# Shaping a minibinder against acireductone dioxygenase

A tryptophan in a loop marked the binding site on the target, acireductone dioxygenase from Clonostachys. In the starting design, a 77-residue minibinder, side chains from the first and third helices gathered around this residue. All structures and outcomes described here were computed by a structure prediction model, and none was tested experimentally.

Target sequence: MKAYLYDNLPGDQRLAHDSGRSVDVETLKKLGVLYFHLDTIEKVNDLATERGYKNRDEIKVSPETMGEAYETKVKSFFSEHLHEDEEIRYIRGGQGYFDVRSHDDEWVRVQLEKDDLLILPAGIYHRFTTDESNYVHALRLFKDEPKWTPLNRSGELDANPHRKDYVNSYLS

Starting binder and first baseline: QKKKRKFSEEEYEELLNEAAHMFMNIIPYVPDANELFNAFLKELEEAETLEEAKAVFEKYESKLKEEYREYFKRRKQ

The predicted pose of the binder on its target:
């Protein structure tokens, strides 16, 4: 796992966009973002039991699995949004970027690869993309039934209870 | 030639992004998800008003919810 400030330069979202300003795991933790390196599924199962993740599925994000609309989908996945539950992703193969907003509302880019597990708190603004390899295989974990709809960033979300709780817990 | 929309690019992108995230969330549960998304895109591109675009979105949302429920019914048997 590698994390750094996003460079905000033009170019394809799947490029590294590495500003050269590293972000450590402790800084991510202050944002409510947790990271684990887990090299066996048994360790993932132990974490899931400890944290109450009762459901799971797997997805592959690639041109092969997403079909002819892959470019449209991957560009749309990169829209800034939040969820009302934790987002837990364990990488089984390939690579991807999860960008999260910092205390200063700057993008922090988190590069994940095999055996990396990332937990995003409810209410954090984030976005996702594959890298230039156009392939990620992720195990998704859930506390409850999967929820369908992300909430796109807007001024109206300032009133959302999960966003308020996040801001009070981690950004205040 | 491209149709003239009576709604903004922002409104179009908002619906597209919402749909893409929804499809990504359900893809393990809906075998024809890619075909449904392609059909959604074609119908969305033809919508002239925001009301038409929202109706297209709601049509495909209903199809996905139905298939999602069917997947979990089978798993409980």
């Amino acid at each position: 796992m590698k994390a750094y400030l996003y460079d905000n330069l033009p170019g394809d979202q799947r490029l590294a966009h590495d500003s050269g300003r590293s972000v450590d795991v402790e800084t991510l933790k202050k944002l409510g973002v947790l990271y684990f390196h887990l090299d066996t599924i048994e360790k993932v199962n132990d974490l899931a039991t400890e944290r109450g993740y009762k459901n799971r599925d797997e997805i592959k994000v690639s041109p092969e699995t997403m079909g002819e609309a892959y470019e449209t989908k991957v560009k749309s996945f990169f829209s800034e949004h939040l969820h009302e539950d934790e987002e837990i992703r364990y990488i089984r193969g390939g690579q991807g970027y999860f960008d999260v907003r910092s205390h200063d509302d700057e993008w922090v880019r988190v590069q994940l690869e095999k055996d990396d597990l990332l937990i995003l708190p409810a209410g954090i603004y984030h976005r996702f993309t594959t890298d230039e390899s156009n392939y990620v295989h992720a195990l998704r974990l859930f506390k409850d039934e999967p929820k369908w709809t992300p909430l796109n960033r807007s001024g109206e979300l300032d009133a959302n209870p999960h966003r308020k709780d996040y801001v009070n817990s981690y950004l205040s | 030639q491209k149709k003239k929309r009576k709604f903004s690019e922002e409104e179009y992108e908002e619906l597209l992004n919402e749909a893409a995230h929804m499809f990504m969330n359900i893809i393990p549960y809906v075998p024809d998800a890619n075909e449904l998304f392609n059909a959604f895109l074609k119908e969305l591109e033809e919508a002239e008003t925001l009301e038409e675009a929202k109706a297209v979105f709601e049509k495909y949302e209903s199809k996905l919810k139905e298939e999602y429920r069917e997947y979990f019914k089978r798993r409980k048997q």

## Asparagine 34 to threonine, tyrosine 68 to leucine

Binder Asn34, in helix 2, hydrogen-bonded to the target's Lys73 and Thr65 backbone and touched its Met66. Binder Tyr68, in helix 3, rested against the target tryptophan, Trp148.

The mutant was predicted to bind far more weakly, and the model could not place it reliably. Lost hydrogen bonds or lost aromatic contact could have been responsible.

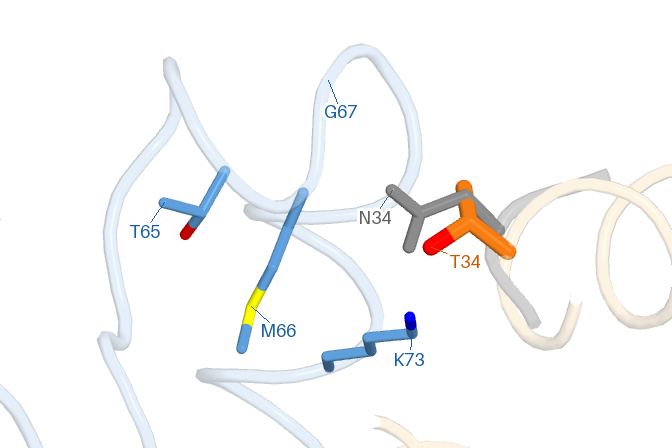
Asparagine 34 (gray) to threonine (orange), with target Thr65, Met66 and Lys73 in blue. Dashes in these pictures mark polar contacts in a single prediction; the text counts only contacts that most of the models share.

## Tyrosine 29 to glutamate, asparagine 34 to histidine

Binder Tyr29, in helix 1, touched and hydrogen-bonded to target Asp57, while binder Asn34 bridged target Thr65 and Lys73.

This pair made a far poorer predicted binder, with no dependable docking arrangement. Glutamate may have repelled Asp57, or histidine may have fitted badly in asparagine's place.

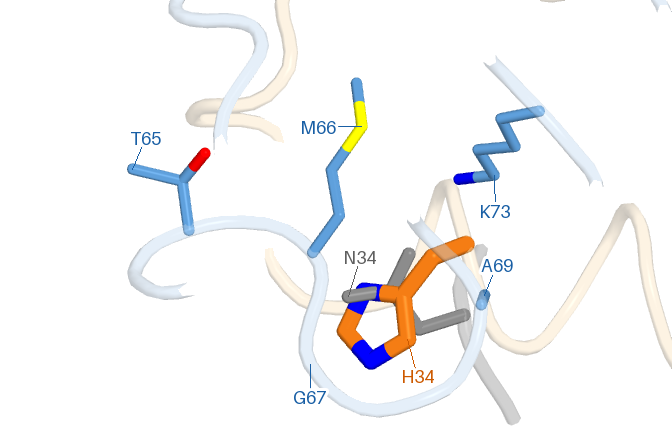
Asparagine 34 to histidine, beside target Thr65, Met66, Ala69 and Lys73.

## Leucine 16 to alanine

Leu16, in the binder's first helix, lay against target Thr72.

The mutant underperformed badly in silico. Alanine only grazed target Ser76, and binder Phe37 lost contact with target Ala69. Leucine's bulk probably helped seat both binder helices on the target.

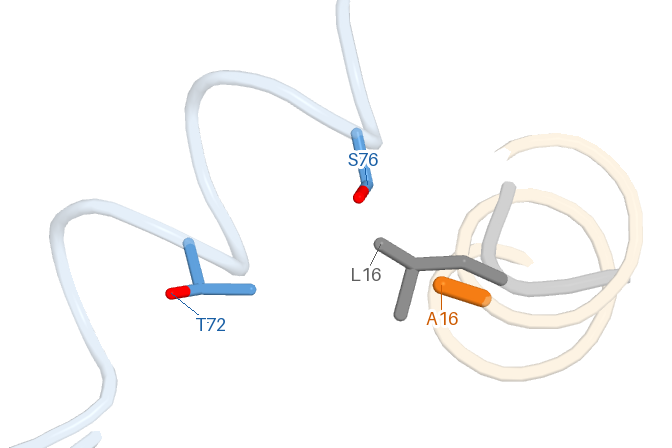
Leucine 16 to alanine, near target Thr72 and Ser76.

## Asparagine 25 to arginine

Binder Asn25, in helix 1, touched target Trp148 and hydrogen-bonded to its backbone. Its own backbone bonded to target Arg140.

The mutant was predicted to bind more tightly and became the baseline. Arginine kept the Arg140 bond, formed a salt bridge with target Asp85, lay along target Phe142 and Lys147, and bonded to the Lys147 backbone. Binder Met24 also gained contact with target Val61. The long cationic side chain apparently earned enough to offset its closeness to positively charged target Arg89.

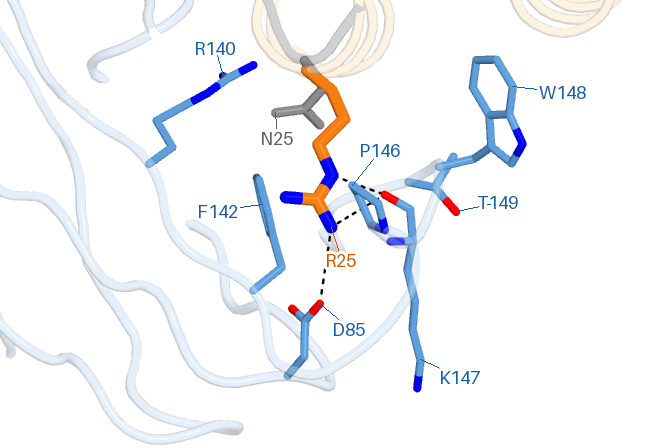
Asparagine 25 to arginine, among target Asp85, Arg140, Phe142, Lys147 and Trp148.

## Methionine 24 to serine

From helix 1, binder Met24 reached a hydrophobic cluster of target Ile59, Val61, Phe77 and Phe128, while its backbone bonded to target Arg140.

By the model, this mutant was far less likely to bind, and its position was uncertain. Small, polar serine presumably left the cluster uncovered.

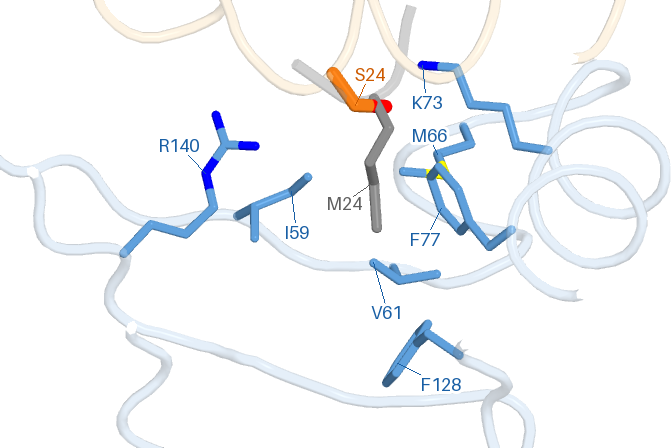
Methionine 24 to serine, with target Ile59, Val61, Phe77, Phe128 and Arg140.

## Alanine 20 to tyrosine

Binder Ala20, one helical turn earlier, sat against target Phe77.

The result was a large predicted loss, without a trustworthy model of the complex. A phenol ring probably could not fit where a methyl group had allowed close approach.

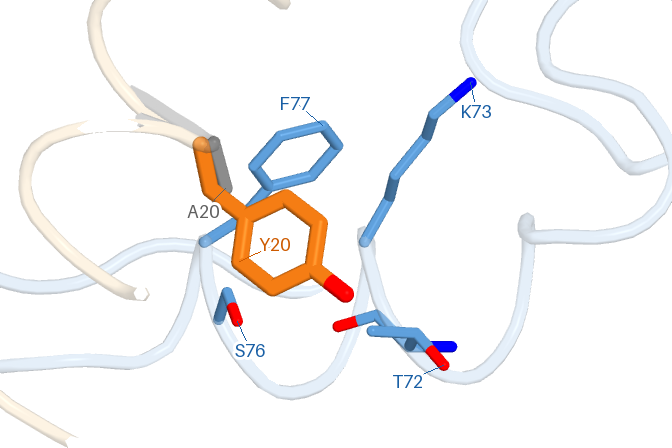
Alanine 20 to tyrosine, overlaid on the baseline pose, with target Thr72, Lys73, Ser76 and Phe77.

## Asparagine 34 to phenylalanine, leucine 41 to valine

Both changes fell in the binder's second helix, where Asn34 bonded to target Thr65 and Lys73, and Leu41 touched target Thr72.

Predicted binding was far weaker, and no reliable arrangement emerged. Phenylalanine could not supply asparagine's hydrogen bonds, and valine may have fallen short of Thr72. Every mutant at position 34 carried a second change, so asparagine's importance remained an inference.

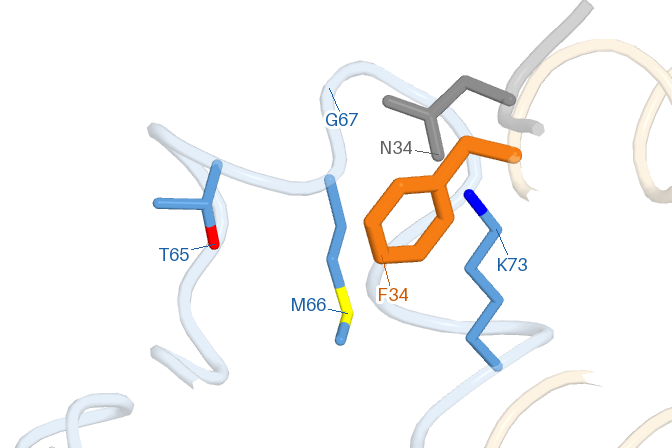
Asparagine 34 to phenylalanine, beside target Thr65, Met66 and Lys73.

## Phenylalanine 37 to methionine, leucine 41 to phenylalanine

On the same binder helix, Phe37 leaned on target Ala69 and Lys73, and Leu41 on target Thr72.

The mutant fell far below the baseline in silico and could not be docked with confidence. Both replacements were hydrophobic, which suggested that shape mattered at one or both positions.

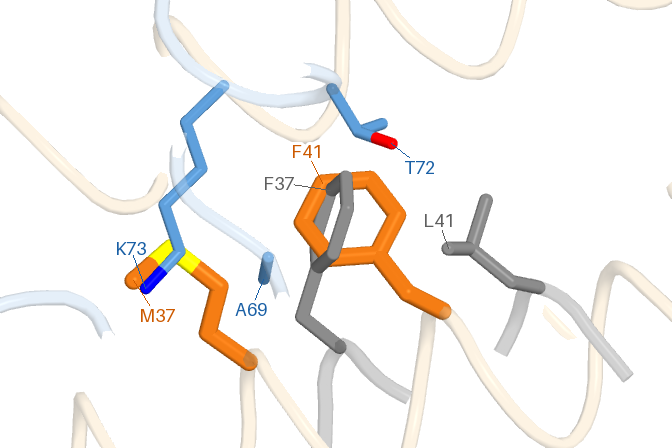
Phenylalanine 37 to methionine and leucine 41 to phenylalanine, with target Ala69, Thr72 and Lys73.

## Glutamate 61 to aspartate

Binder Glu61, in helix 3, had no consistent contact with the target.

Predicted binding was about the same, and the baseline stayed. Aspartate likewise found no lasting partner, probably explaining the tolerance. Binder Arg25 no longer lay close to target Arg89, without evident benefit.

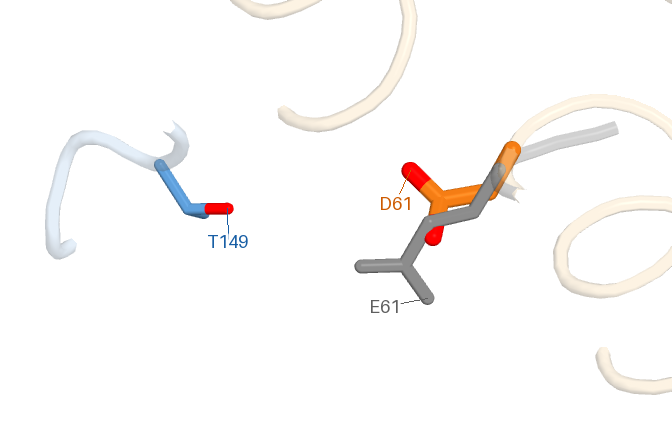
Glutamate 61 to aspartate, shown with target Thr149.

## Methionine 24 to leucine, isoleucine 27 to valine

In helix 1, binder Met24 met target Ile59, Val61, Phe77 and Phe128, and binder Ile27 met target Ile59 and Met66.

The pair outperformed the baseline in silico, and both changes were carried forward. Leu24 retained Ile59, Phe77 and the backbone bond to target Arg140, while Val27 retained only Ile59. These reduced contacts did not explain the gain. Leucine's lower flexibility might have helped, but neither change was tested alone.

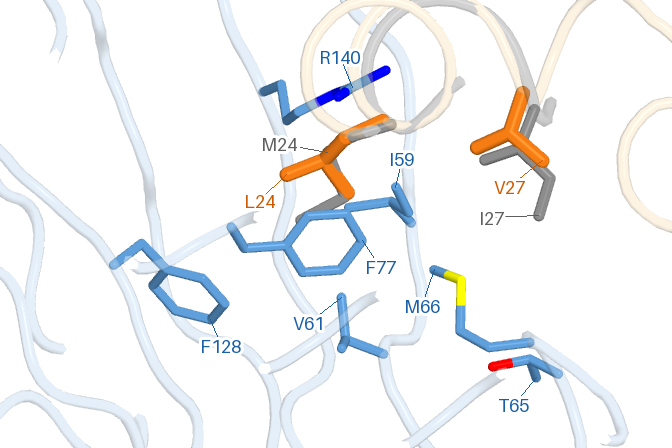
Methionine 24 to leucine and isoleucine 27 to valine, with target Ile59, Val61, Met66, Phe77 and Phe128.

## Lysine 65 to arginine

Binder Lys65, in helix 3, lay alongside target Trp148.

The mutant was about as likely to bind, by the model, and was not kept. Arginine made the same contact, suggesting that either long, basic side chain could cover the ring.

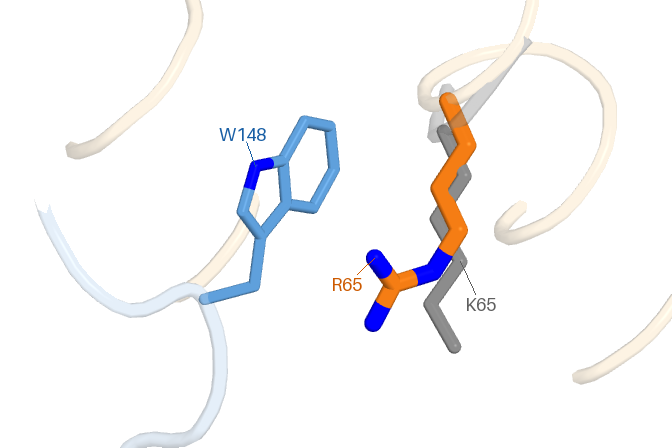
Lysine 65 to arginine, next to target Trp148.

## Phenylalanine 23 to tyrosine, valine 30 to alanine

Binder Phe23, in helix 1, touched target Met66 and Lys73. Val30, in the following loop, made no persistent target contact.

This was a better predicted binder, and it replaced the baseline. Tyr23 kept both contacts, reached target Phe77 and hydrogen-bonded to Lys73, while binder Phe37 gained contact with target Thr72. Ala30 still had no regular partner. The added hydroxyl was a plausible cause, although an effect of the loop change could not be excluded.

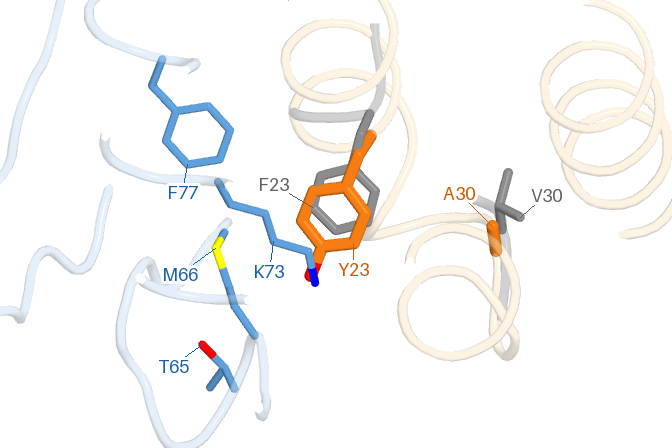
Phenylalanine 23 to tyrosine and valine 30 to alanine, with target Thr65, Met66, Lys73 and Phe77.

## Glutamate 14 to arginine

Binder Glu14, in helix 1, only brushed target Asn152.

Reversing the charge left predicted binding essentially unchanged, so glutamate stayed. Arginine brushed the same residue, and the position was probably too peripheral for charge to matter.

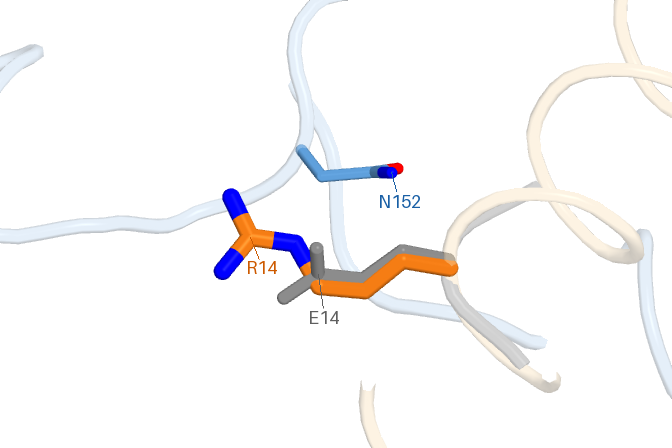
Glutamate 14 to arginine, near target Asn152.

## Tyrosine 68 to alanine

Binder Tyr68 flanked target Trp148 from helix 3.

The mutant roughly matched the baseline in silico and was not adopted. Alanine scarcely reached Trp148, and binder Glu18 lost contact with target Thr149. However, binder Arg25 settled against target His83 and Trp148, and binder His21 bonded to the target's Ser79 backbone, perhaps compensating. This tolerance cast suspicion on the position 34 change in the first mutant, though that mutant had leucine at 68 and a different baseline.

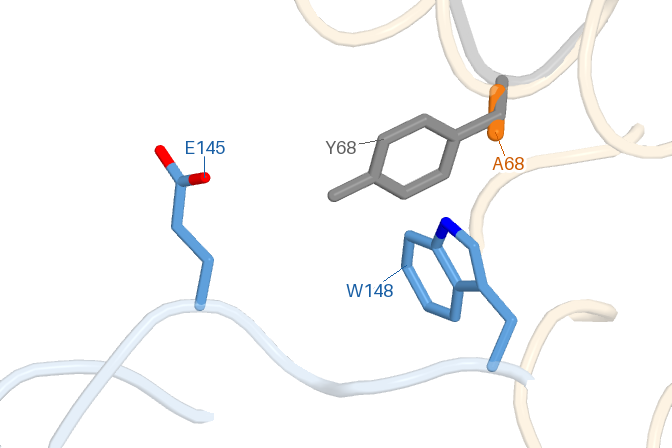
Tyrosine 68 to alanine, with target Glu145 and Trp148.

## Leucine 24 to valine, leucine 64 to alanine

Binder Leu24 touched target Ile59 and Phe77. Binder Leu64, in helix 3, had touched target Trp148 at the start but no longer did so consistently.

A large predicted loss followed. Val24 kept its position's contacts and added target Met66 and Lys73, but binder Ala20 parted from Phe77 and binder Tyr23 from Met66. Beta-branched valine may have shifted helix 1, or alanine at 64 may have loosened the binder's own fold.

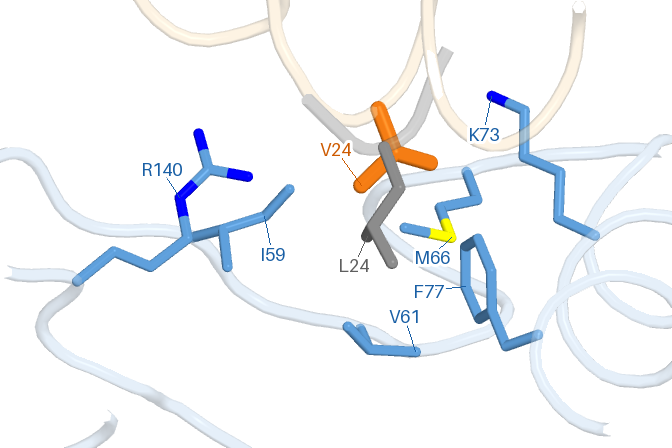
Leucine 24 to valine, among target Ile59, Met66, Lys73, Phe77 and Arg140.

## The design with Tyr23, Leu24, Arg25, Val27 and Ala30

The best design combined asparagine 25 to arginine, methionine 24 to leucine, isoleucine 27 to valine, phenylalanine 23 to tyrosine and valine 30 to alanine. It was a far better predicted binder than the starting design, with a confidently modelled interface.

Final sequence: QKKKRKFSEEEYEELLNEAAHMYLRIVPYAPDANELFNAFLKELEEAETLEEAKAVFEKYESKLKEEYREYFKRRKQ

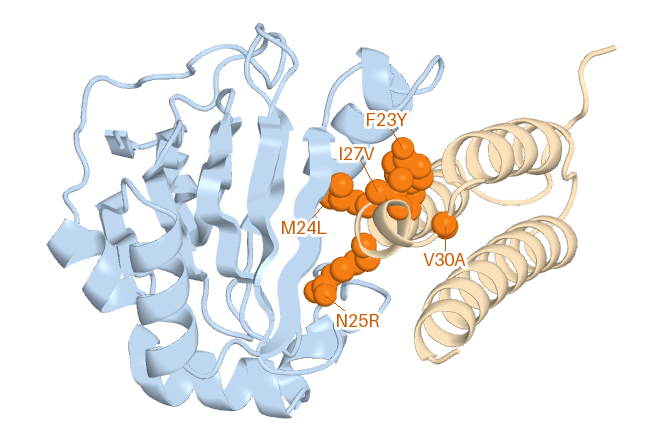
The final complex, with the target pale blue, the binder pale orange and the changed side chains as orange spheres.

## What the predictions favored

Helix 1 carried most of the interface. The predictions favored leucine over alanine at binder position 16, a small residue at 20 against target Phe77, and leucine or methionine at 24 against target Ile59 and Phe77. Arginine at 25 suited target Asp85 and the Lys147 backbone. Tyrosine at 23, bonded to target Lys73, and valine at 27, against Ile59, were each favored as part of a pair.

Paired changes also argued, less directly, for keeping binder Tyr29 beside target Asp57, a hydrogen-bonding asparagine at 34, and binder Phe37 and Leu41 along the target helix bearing Thr72. Binder positions 14, 61, 65 and 68 each tolerated a single change, even though the last two touched target Trp148. The clearest things to avoid were truncation at 16, a bulky ring at 20 and a small polar side chain at 24.